User: The target is a DUF4250 domain-containing protein from Gammaproteobacteria.

Target sequence: MHLSNKMLDTMDAFMLLSVVNMKLRNEYSNLTTLCNACDIDCNALQQKLHSIDMEYYPDSNQFR

Starting nanobody: QVQLQESGGGLVQPGGSLRLSCAASGFTIKDNDMYWVRQAPEKGLEWVSTILAIDGSTYYKDSVKGRFTVSRDNAKNTLYLQMNSLKPEDAAQYYCAKLIDDDDEEYEDYEDYFYRGQGTQVTVSS

Predicted structure:
Amino acid sequence: MHLSNKMLDTMDAFMLLSVVNMKLRNEYSNLTTLCNACDIDCNALQQKLHSIDMEYYPDSNQFR
Amino acid sequence: QVQLQESGGGLVQPGGSLRLSCAASGFTIKDNDMYWVRQAPEKGLEWVSTILAIDGSTYYKDSVKGRFTVSRDNAKNTLYLQMNSLKPEDAAQYYCAKLIDDDDEEYEDYEDYFYRGQGTQVTVSS
């Protein structure tokens, strides 16, 4: 089971940040590939992490 | 091997205080983002507080802000949650949590991405 839109809606933003960065570090080369593989709303993911002042940086493939 | 052991729960009256402890082994608390979460009967897991590894910054769920304080004692490798002005809605099983960052498994629920101990029960008389 992949990270899902339900998890995106219900997970705390700081816990979500940890899981997303772990998957980017370990499994996916970029954010678009992660979102497509998990069939999740990439805009909603970015908006939720932006609410705790985190943005995606392609050069490091991490939110920070 | 990662282990977390929560303690310090109990029965208190509304307005009372408790201090929860989370003894950690198999990793260093200082080097890891740490979380307090809780679960009331018939409810899912609810985030309470975060302390970030990088600078020790703390964050709280709005309903506990000003009443709860997360802290750590890095020499004892222990995380704490000081809970003041307790309310009946704070009654729950409390867990400390840490990300499973060396696991490639896909999980149905996000809480399966985190180590937790067995928890400690906080009961507030109504």

Advisor: Every structure and binding outcome here is computed rather than measured.

User: Would the nanobody mutations D33→L, Y110→F and Y113→R disrupt binding?

Advisor: Yes, predicted binding is severely disrupted. In the starting design, Y110 rests on target M7, M11 and M15, Y113 covers target V19, M22 and K23, and D33 grazes target S18. The variant cannot be placed reliably, so its contacts are unknown and no single mutation takes the blame.

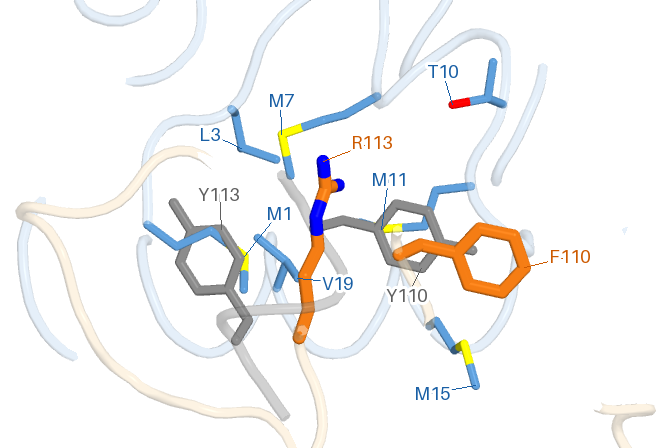
Y113→R and Y110→F, with old side chains gray, new ones orange, and target residues including M7, M15 and V19 blue. Dashes in these pictures mark polar contacts in a single prediction; a bond that most other predictions lack is treated as absent in the text.

User: Rate E106→Y with Y113→R as positive, negative, or null for affinity.

Advisor: Negative, the predictions suggest. The mutations remove Y113's ring and E106's salt bridge to target K23. Either loss could matter, but no dependable pose emerges to show what replaces them.

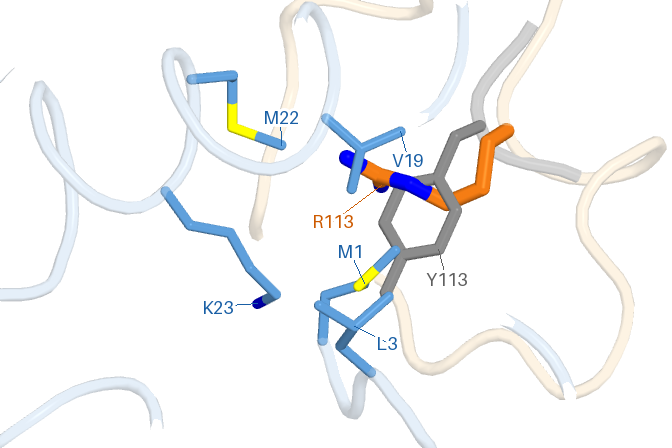
Y113→R beside target V19, M22 and K23.

User: Is binding diminished in the L52→M, L99→I, E106→Y variant?

Advisor: No, predicted binding is about the same. M52 reaches target L17, and I99 preserves the packing on target S18, V19 and M22. Position 106 loses its salt bridge, while binder D101 gains one with target R25, so the changes may cancel. The starting design remains the incumbent, the best so far.

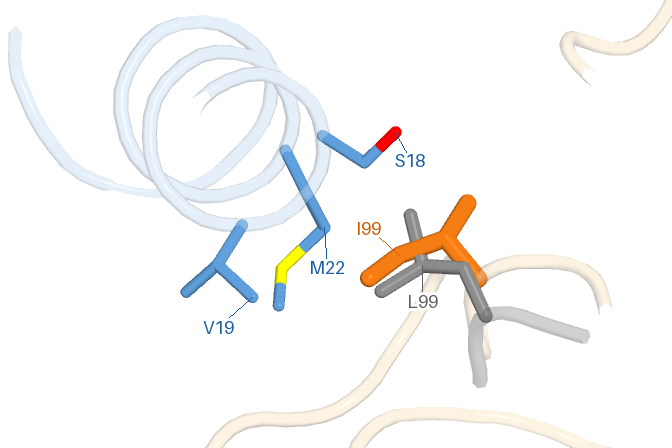
L99→I beside target S18, V19 and M22.

User: Assuming the D104→Y, Y110→L, F114→I variant were built, would it beat the incumbent?

Advisor: Probably not; they are predicted to be even. L110 keeps only target M15, while I114 and Y104 hardly reach the target. The pose shifts and binder D33 gains a hydrogen bond to target S18, perhaps helping to offset the lost aromatic packing.

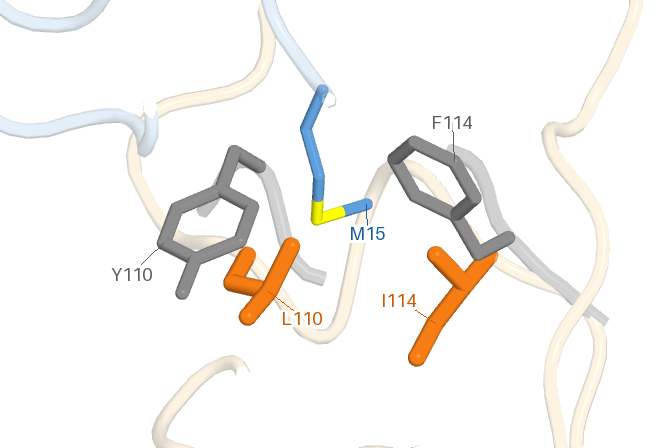
Y110→L and F114→I near target M15, with the old binder overlaid on the new pose.

User: How is the thermodynamic favourability of binding affected by D103→P and F114→T?

Advisor: It is essentially unaffected in the model. The small, polar T114 gives up packing on target M15 and V19. In a shifted pose, P103 forms a backbone hydrogen bond with target M1, which may compensate.

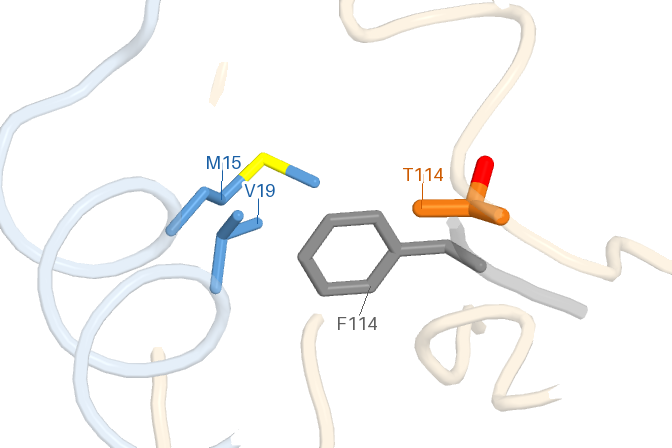
F114→T beside target M15 and V19.

User: Would L52→I, E106→Y and F114→L disrupt binding?

Advisor: No, they enhance predicted binding, and this variant becomes the incumbent. The nanobody shifts, with I52 settling against target S18 and L114 retaining target M15. Y106 lies against target H2, giving up the salt bridge to target K23 but also removing a negative charge near target E27. Binder Y59 gains target L17. The benefit may come from the rearrangement as a whole.

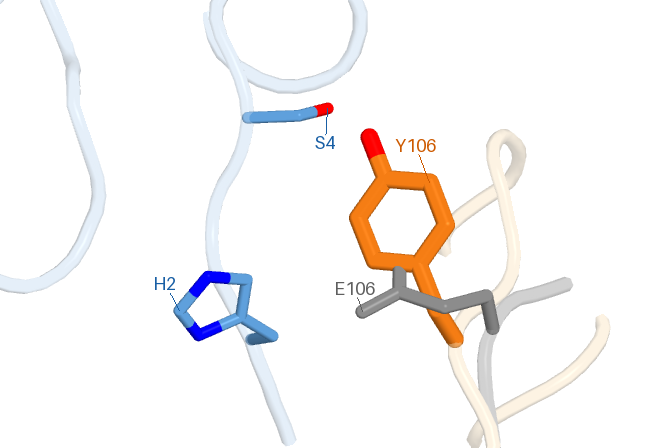
E106→Y near target H2 and S4, with the old binder overlaid on the new pose.

User: Rate Y59→K, Y107→D and Y113→T as positive, negative, or null for affinity.

Advisor: Strongly negative, by prediction, with no reliable pose. In the incumbent, Y59 covers target F14, L17 and M54, Y113 meets target M1 and M7, and Y107 skims that same M7. Charged or small polar replacements probably suit these greasy surfaces poorly.

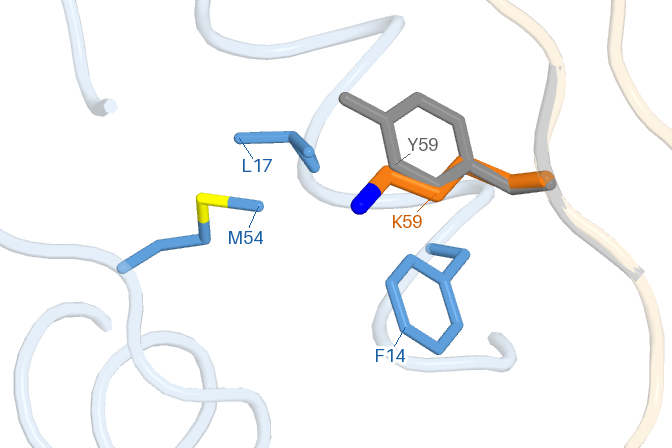
Y59→K near target F14, L17 and M54, with the variant overlaid on the earlier pose.

User: Is binding diminished in the Y35→M, Y106→N, E108→V variant?

Advisor: Yes, modelled binding is diminished. M35 still meets target M15 but lacks the hydroxyl that bonds to target S18, and N106 loses the packing on target H2. Position 108 stays peripheral. Both losses plausibly hurt, though the pose also moves.

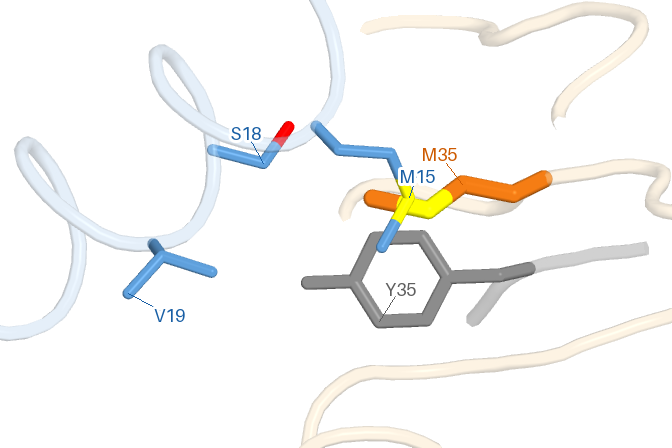
Y35→M beside target M15, S18 and V19.

User: If built, would the I52→W, L99→Y variant beat the incumbent?

Advisor: Probably not; it is expected to fall short. W52 adds target L17 and Y99 adds target M15, while binder Y59 loses target M54. The contacts do not clearly explain the decline, although the larger rings may fit less comfortably.

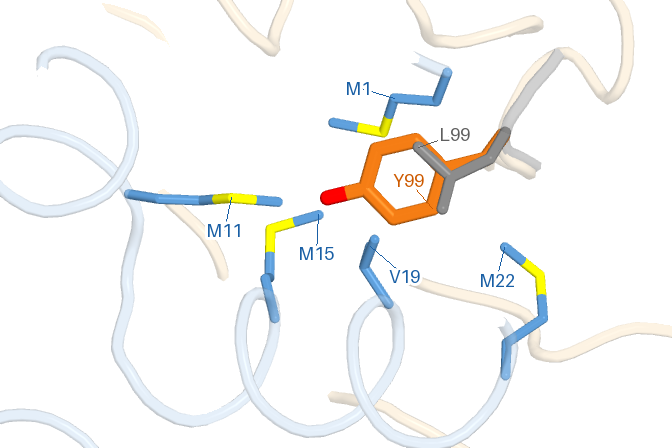
L99→Y beside target M1, M15 and V19.

User: How do D109→Y and L114→I affect the favourability of binding?

Advisor: It goes down in the predictions. Y109 leans on target K6 but cannot reproduce aspartate's salt bridge, and I114 nearly loses target M15. Losing the charge pair is a plausible cause.

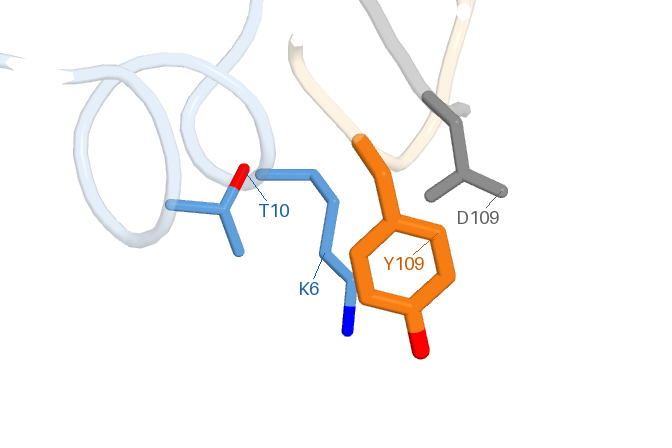
D109→Y beside target K6 and T10.

User: Would I52→L, I100→L and Y106→F disrupt binding?

Advisor: Yes, computed binding is badly disrupted. L52 eases away from target S18, L100 remains marginal, and F106 still meets target H2. Binder Y59 and Y110 lose target L17 and M7, respectively. These modest changes do not readily explain so large a drop.

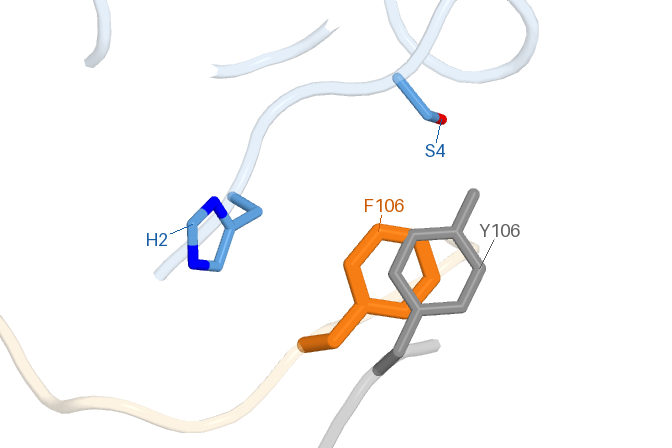
Y106→F beside target H2 and S4.

User: Rate L99→I with D104→E as positive, negative, or null for affinity.

Advisor: Positive, according to the predictions, and both mutations enter the incumbent. I99 touches target M1 and V19 just as leucine does, and neither acid at 104 has a lasting contact. Isoleucine's branching might fit better, but the contacts leave the gain unexplained.

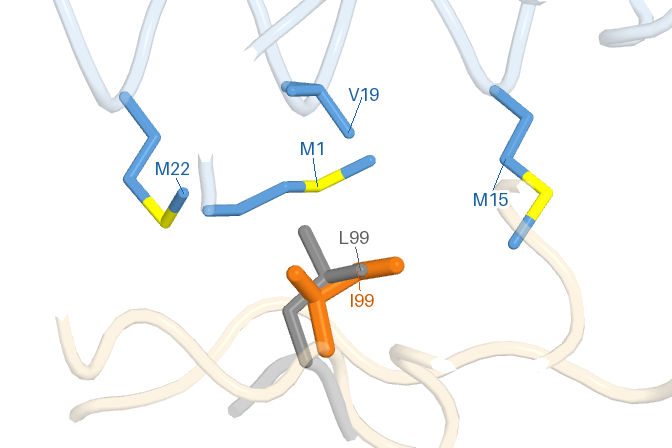
L99→I beside target M1, M15, V19 and M22.

User: Is binding diminished in the D109→R, L114→Y variant?

Advisor: Yes, predicted binding is greatly diminished. Reversing the charge at 109 removes the salt bridge to target K6, and arginine finds no stable partner. Y114 only brushes target M15, as leucine does in this incumbent. Binder Y110 also loses target M7 and T10, so the damage may spread along CDR3.

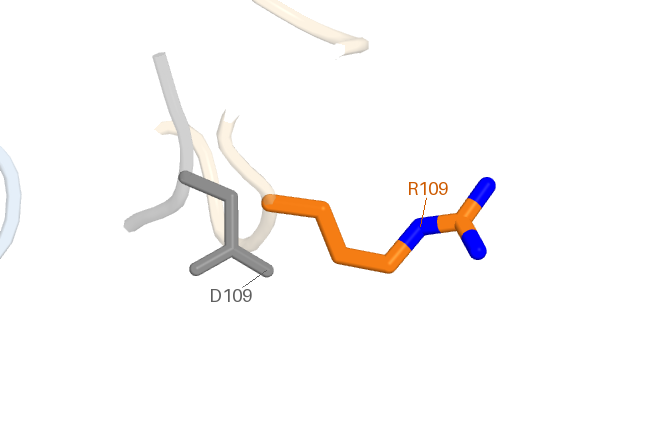
D109→R, with the old binder overlaid on the new pose and no target residue close enough to draw.

User: Assuming the I52→F, D109→N, L114→I variant were built, would it beat the incumbent?

Advisor: Probably not; it falls short in the model. F52 adds target L17 and I114 rests on target M15, but N109 offers target K6 only a neutral hydrogen bond. This again suggests that the negative charge matters.

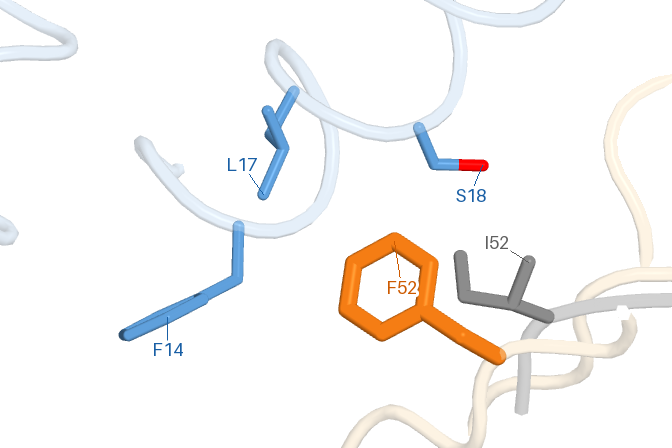
I52→F beside target F14, L17 and S18.

User: How is the favourability of binding affected by Y35→Q and T50→V?

Advisor: It is predicted to go down. Q35 keeps the hydrogen bond to target S18 but loses the ring's packing on target M15 and S18, while position 50 makes little contact either way. Tyrosine may suit position 35 because it supplies both packing and a polar group.

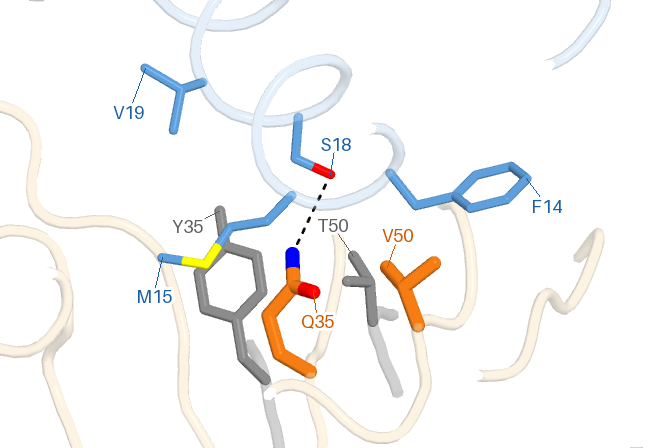
Y35→Q and T50→V beside target F14, M15 and S18.

User: Would D101→Y, D109→Q and Y113→V disrupt binding?

Advisor: Yes, modelled binding weakens. Y101 gains packing on target M22 and a hydrogen bond to target E27, and V113 retains target M1 and M7. Q109, however, loses the salt bridge to target K6, which may outweigh those gains.

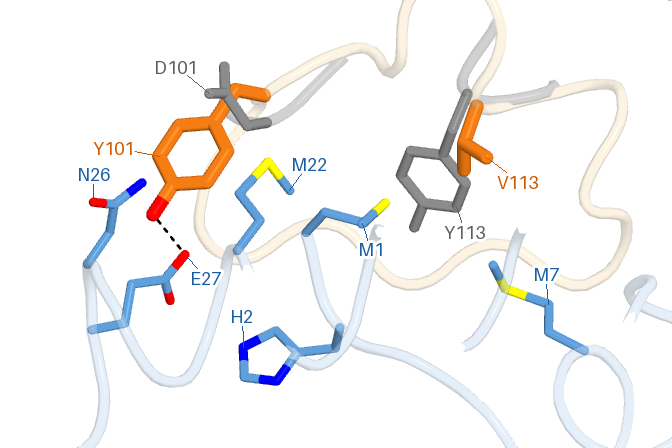
D101→Y and Y113→V beside target M1, M7, M22 and E27.

User: Rate Y110→E with L114→Y as positive, negative, or null for affinity.

Advisor: Strongly negative, as computed. Y110 spans target M7, T10, M11 and M15, whereas glutamate merely grazes target T10 and D12. A carboxylate is probably a poor match for this methionine-rich patch. Y114 adds little contact, and binder D109 loses its salt bridge.

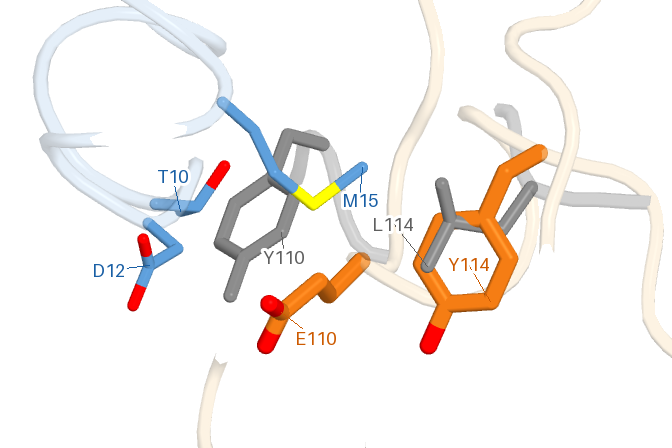
Y110→E and L114→Y near target T10, D12 and M15, with the old binder overlaid on the new pose.

User: Is binding diminished in the I29→V, E104→D, Y113→R variant?

Advisor: No; predicted binding is greatly enhanced, making this the incumbent. V29, like isoleucine, has no lasting contact, and R113 keeps target M1 but loses M7. The restored D104 makes a backbone hydrogen bond to target H2. Binder D101 and D103 bond to the backbone of target M1, and D101 also pairs with target K23.

This polar network may explain the gain, though no mutation is isolated. Y113→R also appears in two losing variants of the starting design, so its value may depend on its surroundings.

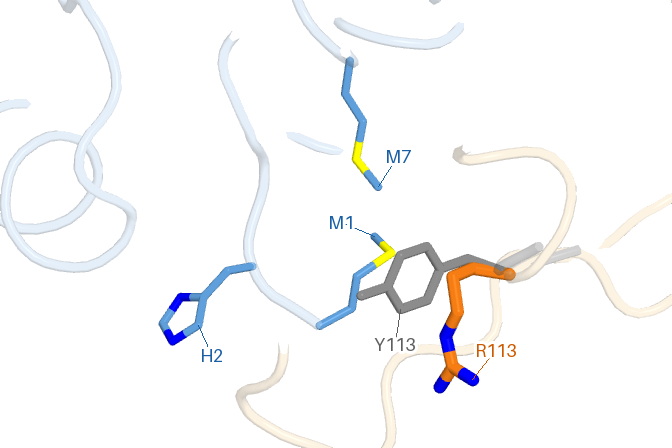
Y113→R beside target M1, H2 and M7.

User: If built, would the Y59→I, D103→F, L114→R variant beat the incumbent?

Advisor: Probably not; it is predicted to fall far short. The mutations replace Y59 on target F14, L17 and M54, D103 at target M1, and L114 on target M15. Losing a ring and putting charge against methionine could both hurt, but the variant has no trustworthy pose to confirm this.

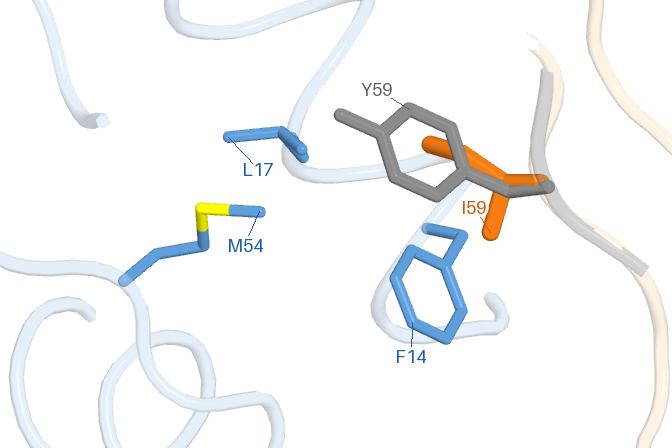
Y59→I near target F14, L17 and M54, with the variant overlaid on the earlier pose.

User: Which design is best overall?

Advisor: The incumbent carrying I29→V, L52→I, L99→I, E106→Y, Y113→R and F114→L. It is predicted to bind far better than the start, with a confidently modelled interface.

Its sequence: QVQLQESGGGLVQPGGSLRLSCAASGFTVKDNDMYWVRQAPEKGLEWVSTIIAIDGSTYYKDSVKGRFTVSRDNAKNTLYLQMNSLKPEDAAQYYCAKIIDDDDEYYEDYEDRLYRGQGTQVTVSS

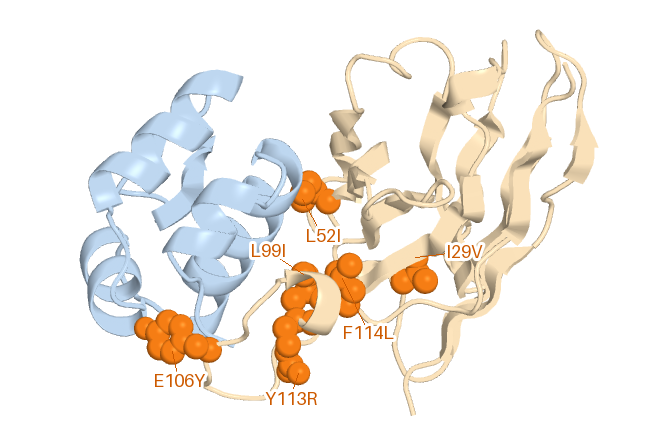
The final complex, with the target pale blue, the binder pale orange, and side chains that differ from the start as orange spheres.

User: What does this target want from a binder?

Advisor: The predictions favour aromatic cover for its hydrophobic surface: binder Y59 on target F14, L17 and M54, binder Y110 on target M7, M11 and M15, and framework W47 on target F14 and M15. Target S18 takes hydrogen bonds from binder D33 and Y35. Medium-sized aliphatic side chains fill in, with binder I52, I99 and L114 against target S18, V19 and M15, respectively.

Around that core, they favour an acidic CDR3, with D109 and E108 pairing with target K6, and D101 with target K23. The backbone of binder residues 103 to 105 holds target M1 and H2, while binder Y106 lies on target H2 and S4 and bonds to the backbone of target C38.

They disfavour variants that remove the charge at binder 109, replace tyrosine at 35 or 59, put an acid at 110, or add bulky rings at 52 or 99. Because the mutations come in groups, each of these preferences is an inference.